# A minibinder for a Burkholderiaceae amino-acid N-acetyltransferase

The target is an amino-acid N-acetyltransferase from Burkholderiaceae, or possibly one domain of it.

Target sequence: MKIRAAKDDDLVGIKSLLATCDLPTEDVTTVLIPRFLVAVDDGAATVGSVCLEHLGADALLRSLAVALHLRAAGLGTSLLLAIEREARAMNYGSLWLLTASASQFFANHGYSAVERTDVPDKVRETAQFVRLCPSTAVCMRKHFA

Starting binder: NPPRRFLLEQAKLSPRTEELLDAAFDAYFNIRLNRGDPEARRRYRRRLRRILRELARENPEAARALRAWLAAQ

In silico complex, binder last:
């Protein structure tokens, strides 16, 4: 199992993985690929993904997905830690995310829920917030000091 | 004490300048992600240099700020 930067040829595999995980795919194009990490198995299948979008001084973590048959293997934690390392190196102040079903996973990694009325305009204006994620998704943030 | 990258967002920026900054950050992100692939890193370093030259023509202040940020990394 190897985590690496996504390449344009990974686009189909990323979209297939995200769809299987009921995550948004409609804005995932080659423009977004430079912002992805992927996990690939020995057969070169895309079995994990995570994406980081710039939000000024902060970033949006999105599209964290793990193939259903691999969820017990800790790949989600590995992808999260990898993308957080890169976020720190980029000097982002905070990571923001929306999750419908994984709030406990992110809470276990230091993310805190933020009431929608307290979410900054920059996050509220993202496609993830406005239309791509369900209205019941929880907005969470991790501050990097 | 905001991140140094935050300094680039204090000025009102043209859409072209914003596009160039986004492309530059994408290139830098990929230089870091590809530390095990020297050829990929060289491609992204060349892309970053081209973006910096274009940014310097479009918005010299933004180019100076980005170069300072990169040097601090």
């Amino acid at each position: 199992m190897k985590i690496r930067a996504a390449k344009d040829d990974d686009l189909v595999g990323i979209k297939s993985l995200l769809a299987t995980c009921d995550l948004p795919t409609e804005d995932v194009t080659t423009v977004l690929i430079p912002r992805f990490l992927v996990a690939v198995d020995d057969g070169a299948a895309t079995v994990g993904s995570v994406c980081l979008e710039h939000l000024g001084a902060d970033a949006l973590l999105r599209s964290l997905a793990v193939a259903l048959h691999l969820r017990a293997a800790g790949l989600g934690t590995s992808l999260l830690l990898a993308i957080e390392r890169e976020a720190r190196a980029m000097n982002y102040g905070s990571l923001w995310l929306l999750t419908a079903s994984a709030s406990q996973f992110f809470a276990n990694h230091g993310y805190s829920a933020v009431e929608r009325t307290d979410v900054p305009d920059k996050v509220r204006e993202t496609a993830q917030f406005v239309r791509l994620c369900p209205s019941t998704a929880v907005c969470m943030r991790k501050h990097f000091a | 004490n905001p991140p140094r990258r935050f300094l680039l967002e204090q000025a009102k920026l043209s859409p072209r300048t914003e596009e160039l900054l986004d492309a530059a950050f994408d290139a830098y992100f990929n230089i870091r992600l590809n530390r095990g692939d020297p050829e990929a890193r060289r491609r992204y370093r060349r892309r970053l240099r081209r973006i910096l030259r274009e940014l310097a023509r479009e918005n010299p202040e933004a180019a100076r700020a980005l170069r300072a940020w990169l040097a601090a990394q």

Every structure and binding outcome here is predicted by computation, and none has been measured.

## Helix 1, helix 2 and the loop beyond

Our first mutant is E9H, in binder helix 1, where E9 grazes target A57. For E9H, the model expects binding to fall sharply. No reliable complex emerges, which so faint a contact does not explain. We keep the starting design.

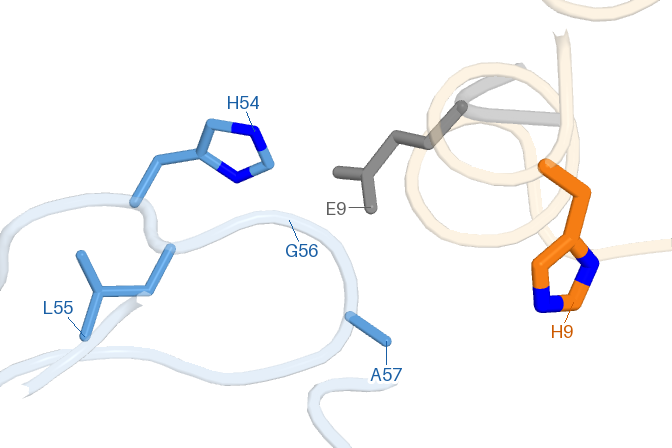
E9H laid onto the earlier pose near target H54, L55, G56 and A57, with the old side chain gray, the new one orange and target residues blue. Throughout, dashed lines are the polar contacts of just the one model drawn; only those that persist from model to model count as bonds in the text.

E9R+F29V changes that same glutamate along with F29 in helix 2, which rests against target R35, I83, E86 and M90. The predicted effect on binding is strongly negative, and the binder cannot be placed with confidence. Losing the large ring is a plausible cause, but either swap could be responsible.

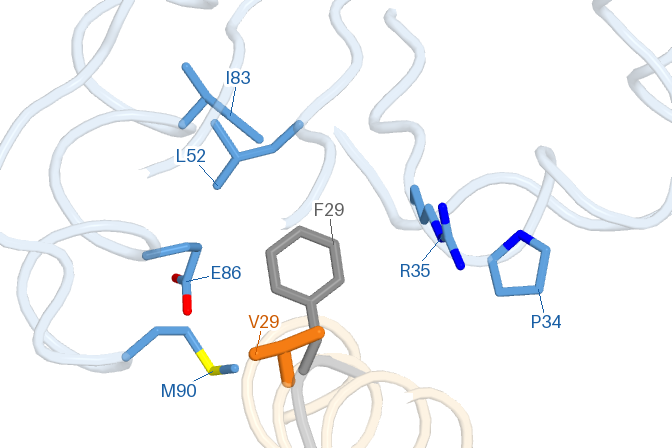
F29V laid onto the earlier pose among target R35, I83, E86 and M90.

R5F replaces a helix 1 arginine that brushes target Y92. If we introduce it, we should see roughly steady predicted binding. F5 finds no lasting partner, while binder D26 gains contact with target P34. The arginine probably contributes little here, and the starting design stays.

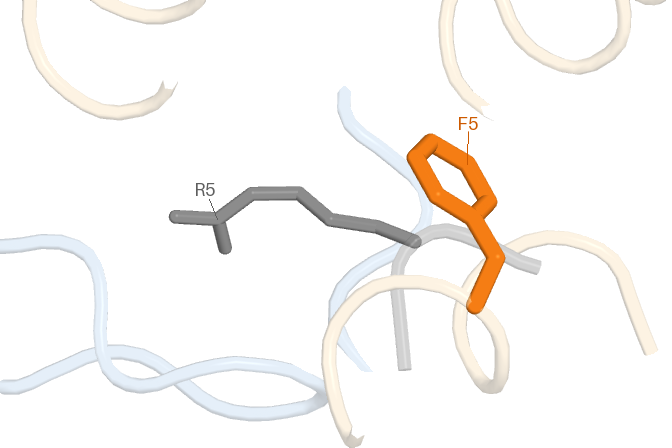
R5F, with the old binder laid onto the new pose and no target residue close enough to draw.

N34V alters the loop after helix 2, where N34 just reaches target A5. We'd expect this variant to bind far more weakly than the best design so far. It has no dependable pose. The contacts do not say why, though branched valine may suit the loop's backbone poorly.

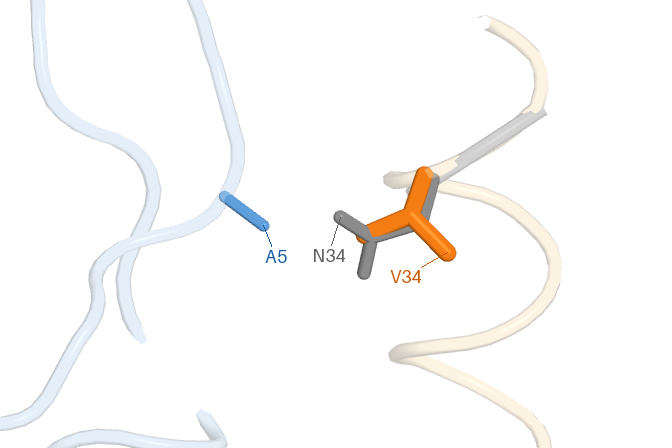
N34V laid onto the earlier pose beside target A5.

F29N changes only the ring lying on target R35, I83, E86 and M90. The model expects binding to drop steeply, and finds no convincing complex. Asparagine, like valine earlier, is probably too small to cover this patch.

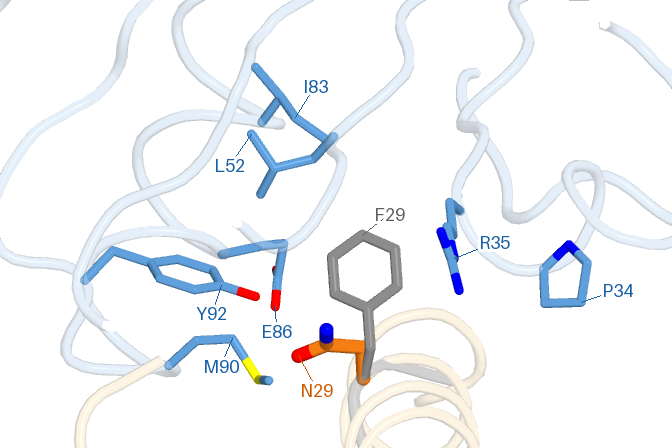
F29N laid onto the earlier pose among target R35, L52, I83, E86 and M90.

## The binder's N-terminus and the target loops

P2N+L8Y alters the binder's opening loop and helix 1, at residues with no consistent target contact. Its predicted effect on binding is positive. N2 hydrogen-bonds to the backbone of target N91, and Y8 lies against target G56. Binder R4 also gains contact with target A57 and a hydrogen bond to the target's M90 backbone. The pair may seat this end of the binder better, though we cannot divide the credit. We carry both swaps forward.

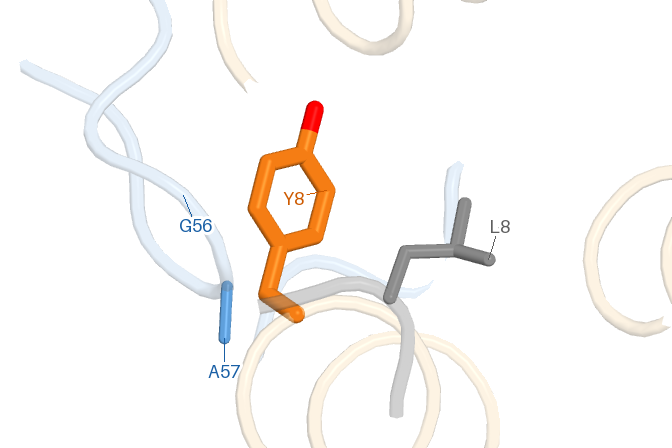
L8Y beside target G56 and A57.

Next is R4P. In helix 1, R4 now hydrogen-bonds to target H54 and the backbones of G56 and M90, and leans on target A57, N91 and Y92. With proline, the prediction is much looser binding. P4 only skims target M90. Binder N2 and W69 lose their hydrogen bonds to target N91, although binder R5 gains one. Proline cannot donate hydrogen bonds, which likely unravels the network.

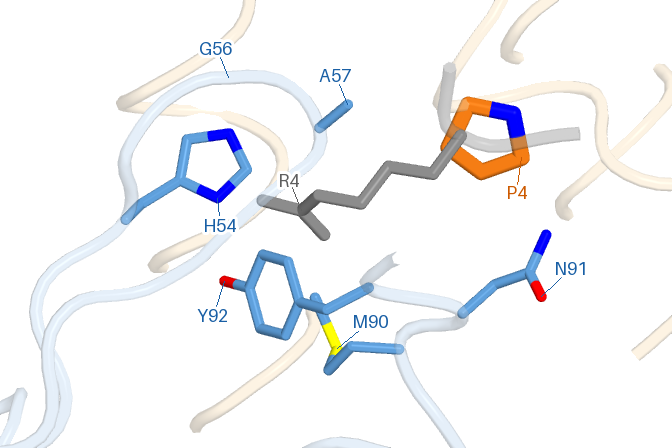
R4P among target H54, G56, A57, M90, N91 and Y92.

R4I puts a branched hydrocarbon into the same network between the target loops. We'd expect weaker binding than for the best design so far. I4 makes no stable contact, and binder F25 comes to rest on target H54 as binder D22 stops doing so. Hydrophobic bulk apparently cannot replace arginine's reach and polar tip.

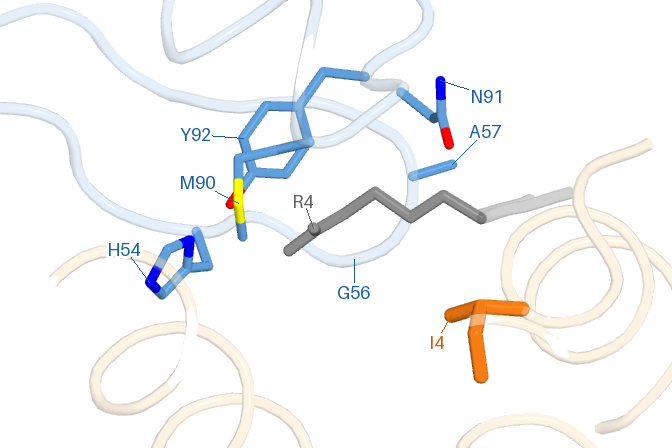
R4I among target H54, G56, A57, M90, N91 and Y92.

## Polar contacts on helix 2 and at the N-terminus

N30H changes a helix 2 residue that sits against target P34 and hydrogen-bonds to its backbone. The model expects binding to fall a long way. H30 still touches P34, without the hydrogen bond. That loss need not be the cause, since the rigid ring may simply fit badly.

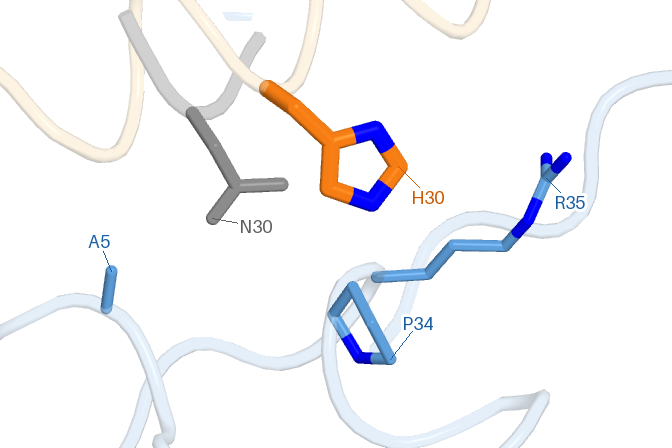
N30H near target A5, P34 and R35.

R4G removes the side chain that spans target H54, G56 and M90. The predicted effect is severely negative, with no trustworthy pose. Glycine likely forfeits arginine's contacts and also loosens the start of helix 1.

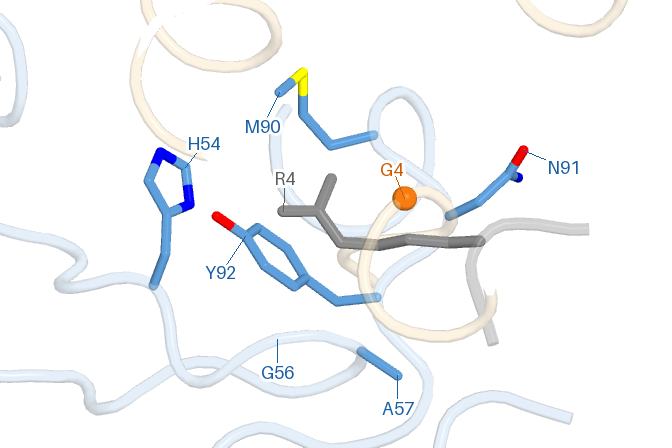
R4G laid onto the earlier pose among target H54, G56, A57, M90, N91 and Y92.

N2L replaces the asparagine bonded to the backbone of target N91. If we introduce it, we can expect looser binding. L2 merely brushes N91. Leucine is similar in size but nonpolar, which suggests that the hydrogen bond matters.

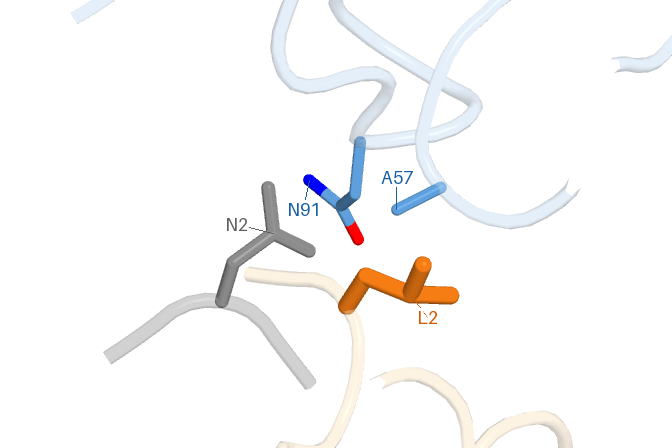
N2L near target A57 and N91, with the old binder laid onto the new pose.

D26N neutralizes a helix 2 aspartate that forms a salt bridge with target R35 and a hydrogen bond with target H54. We'd expect binding far below that of the best design so far. N26 manages only a hydrogen bond to target R35. Since the shape hardly changes, the negative charge is probably what counts.

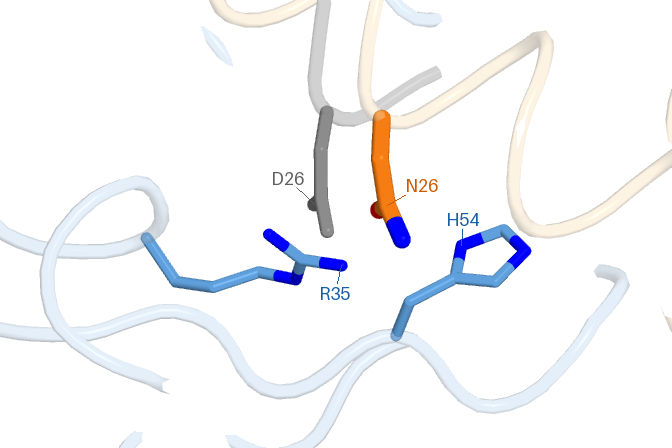
D26N with target R35 and H54.

N2P+N30S changes the residues bonded to the backbones of target N91 and P34, respectively. The model expects binding to fall. Binder P2 has no persistent contact, and S30 scarcely reaches target P34. This agrees with N2L, though the serine's share is unknown.

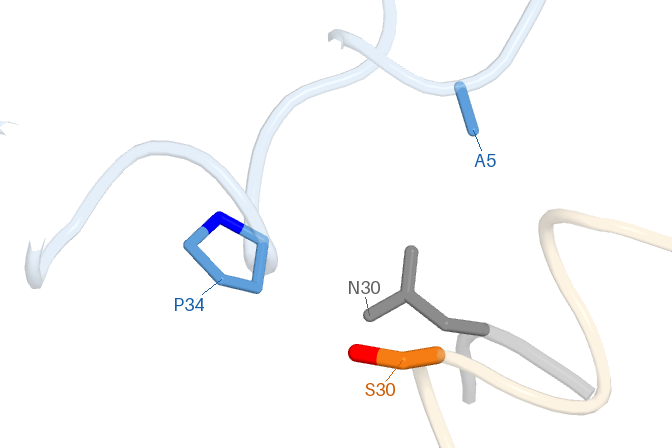
N30S near target A5 and P34.

R32L replaces a helix 2 arginine that pairs with target E86 and rests on target A89. The computed effect on binding is strongly negative, and no credible complex forms. Leucine might cover an alanine but cannot form a salt bridge, the likely missing piece.

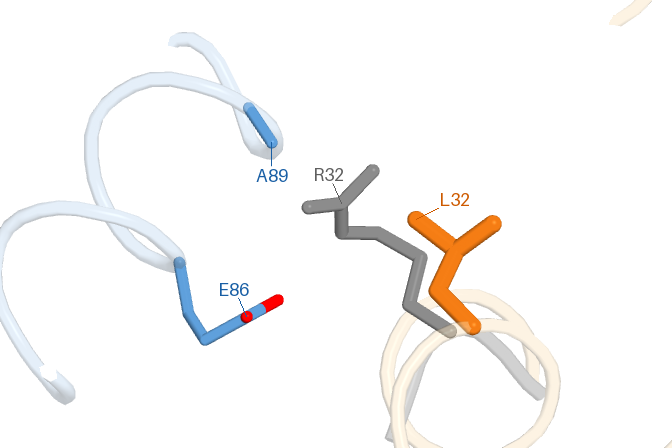
R32L laid onto the earlier pose beside target E86 and A89.

R4Y brings an aromatic ring to the position bonded to target H54, G56 and M90. With this swap, predicted binding loosens. Y4 lies against H54 and G56 without those hydrogen bonds, and binder Y8 leaves G56. Packing seems to be only a partial substitute for arginine's bonds.

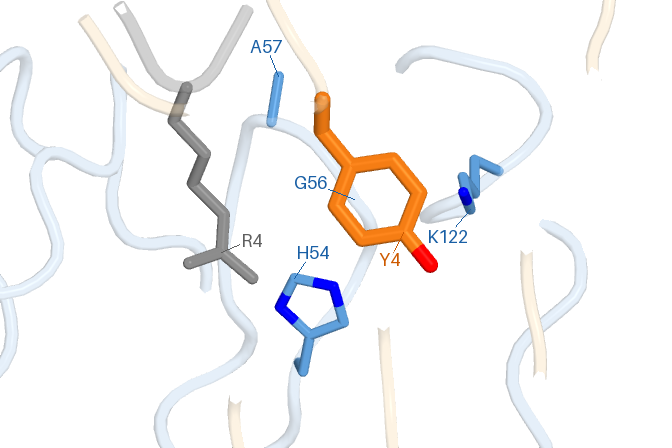
R4Y near target H54, G56, A57 and K122, with the old binder laid onto the new pose.

## Along the face of helix 2

N30K again replaces the asparagine bonded to the backbone of target P34. We'd expect stronger binding than for the best design so far. K30 touches P34 without that bond, so it is evidently dispensable. Binder Y8, F29 and L33 gain contacts with target A57, L52 and R35, respectively, while some others lapse, including binder F29's with target E86. Flexible, helix-friendly lysine may let the interface settle better. We keep N30K.

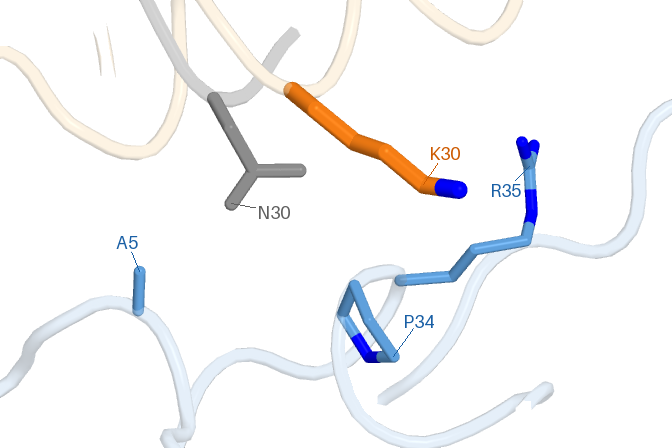
N30K near target A5, P34 and R35.

Y28R replaces a tyrosine lying on target M90. The model expects binding to rise. R28 keeps that contact and binder R32 joins it, while binder W69 no longer packs against target N91. Arginine's long stem may cover the methionine while leaving room for its neighbor. We keep Y28R too.

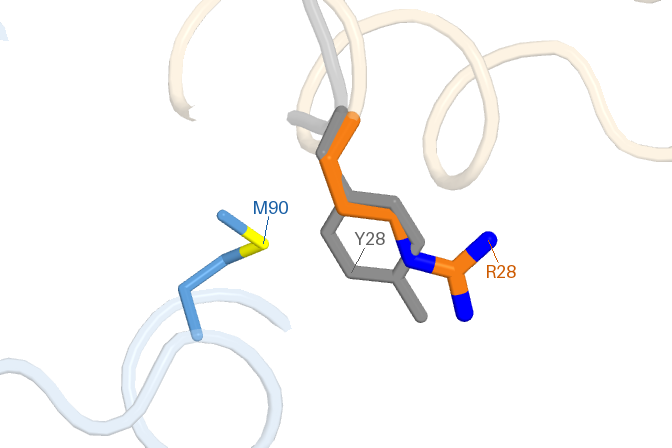
Y28R beside target M90.

D22I replaces an aspartate that touches and hydrogen-bonds to target H54. Its predicted effect on binding is heavily negative, leaving the binder without a reliable placement. Isoleucine cannot hydrogen-bond to the histidine through its side chain, which probably contributes.

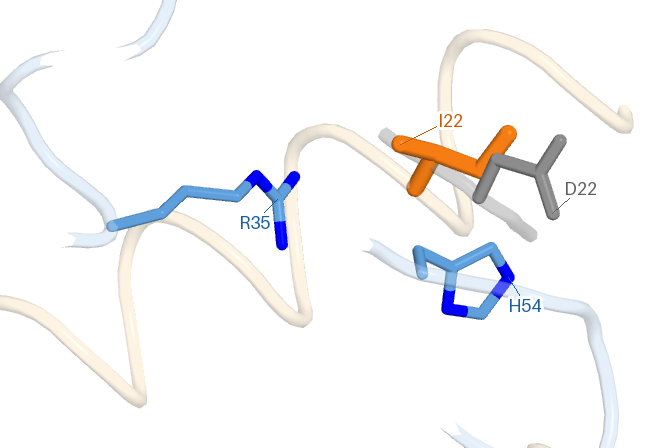
D22I near target R35 and H54.

## What this target wants from a binder

The best design overall is P2N+L8Y+Y28R+N30K. Its interface is modelled with confidence, and it is predicted to bind far better than the start.

Final binder: NNPRRFLYEQAKLSPRTEELLDAAFDARFKIRLNRGDPEARRRYRRRLRRILRELARENPEAARALRAWLAAQ

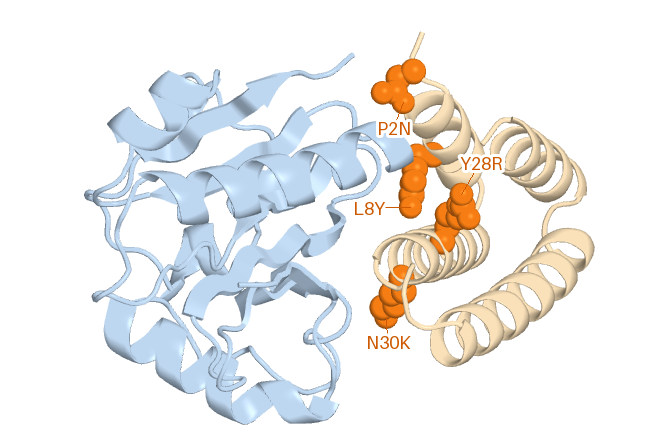
The final complex, with the target pale blue, the binder pale orange and side chains that differ from the start as orange spheres.

Near the binder's N-terminus, the predictions favor hydrogen-bond donors that reach the target loops: above all R4, spanning target H54, G56 and M90, and also N2 at target N91. Binder Y8 covers target G56 and A57 and bonds to H54, though its swap is never tested alone.

On helix 2, they favor a large hydrophobic ring at 29 against target M90, flanked by matched polar partners: binder D22 with target H54, binder D26 with target R35, and binder R32 with target E86. Long, flexible, positive side chains suit binder positions 28 and 30.

The predictions argue against replacing binder R4, shrinking F29, removing the charges at 22, 26 or 32, or putting histidine at 30. Light contact is also no guarantee that a position is free to change, as E9H and N34V show.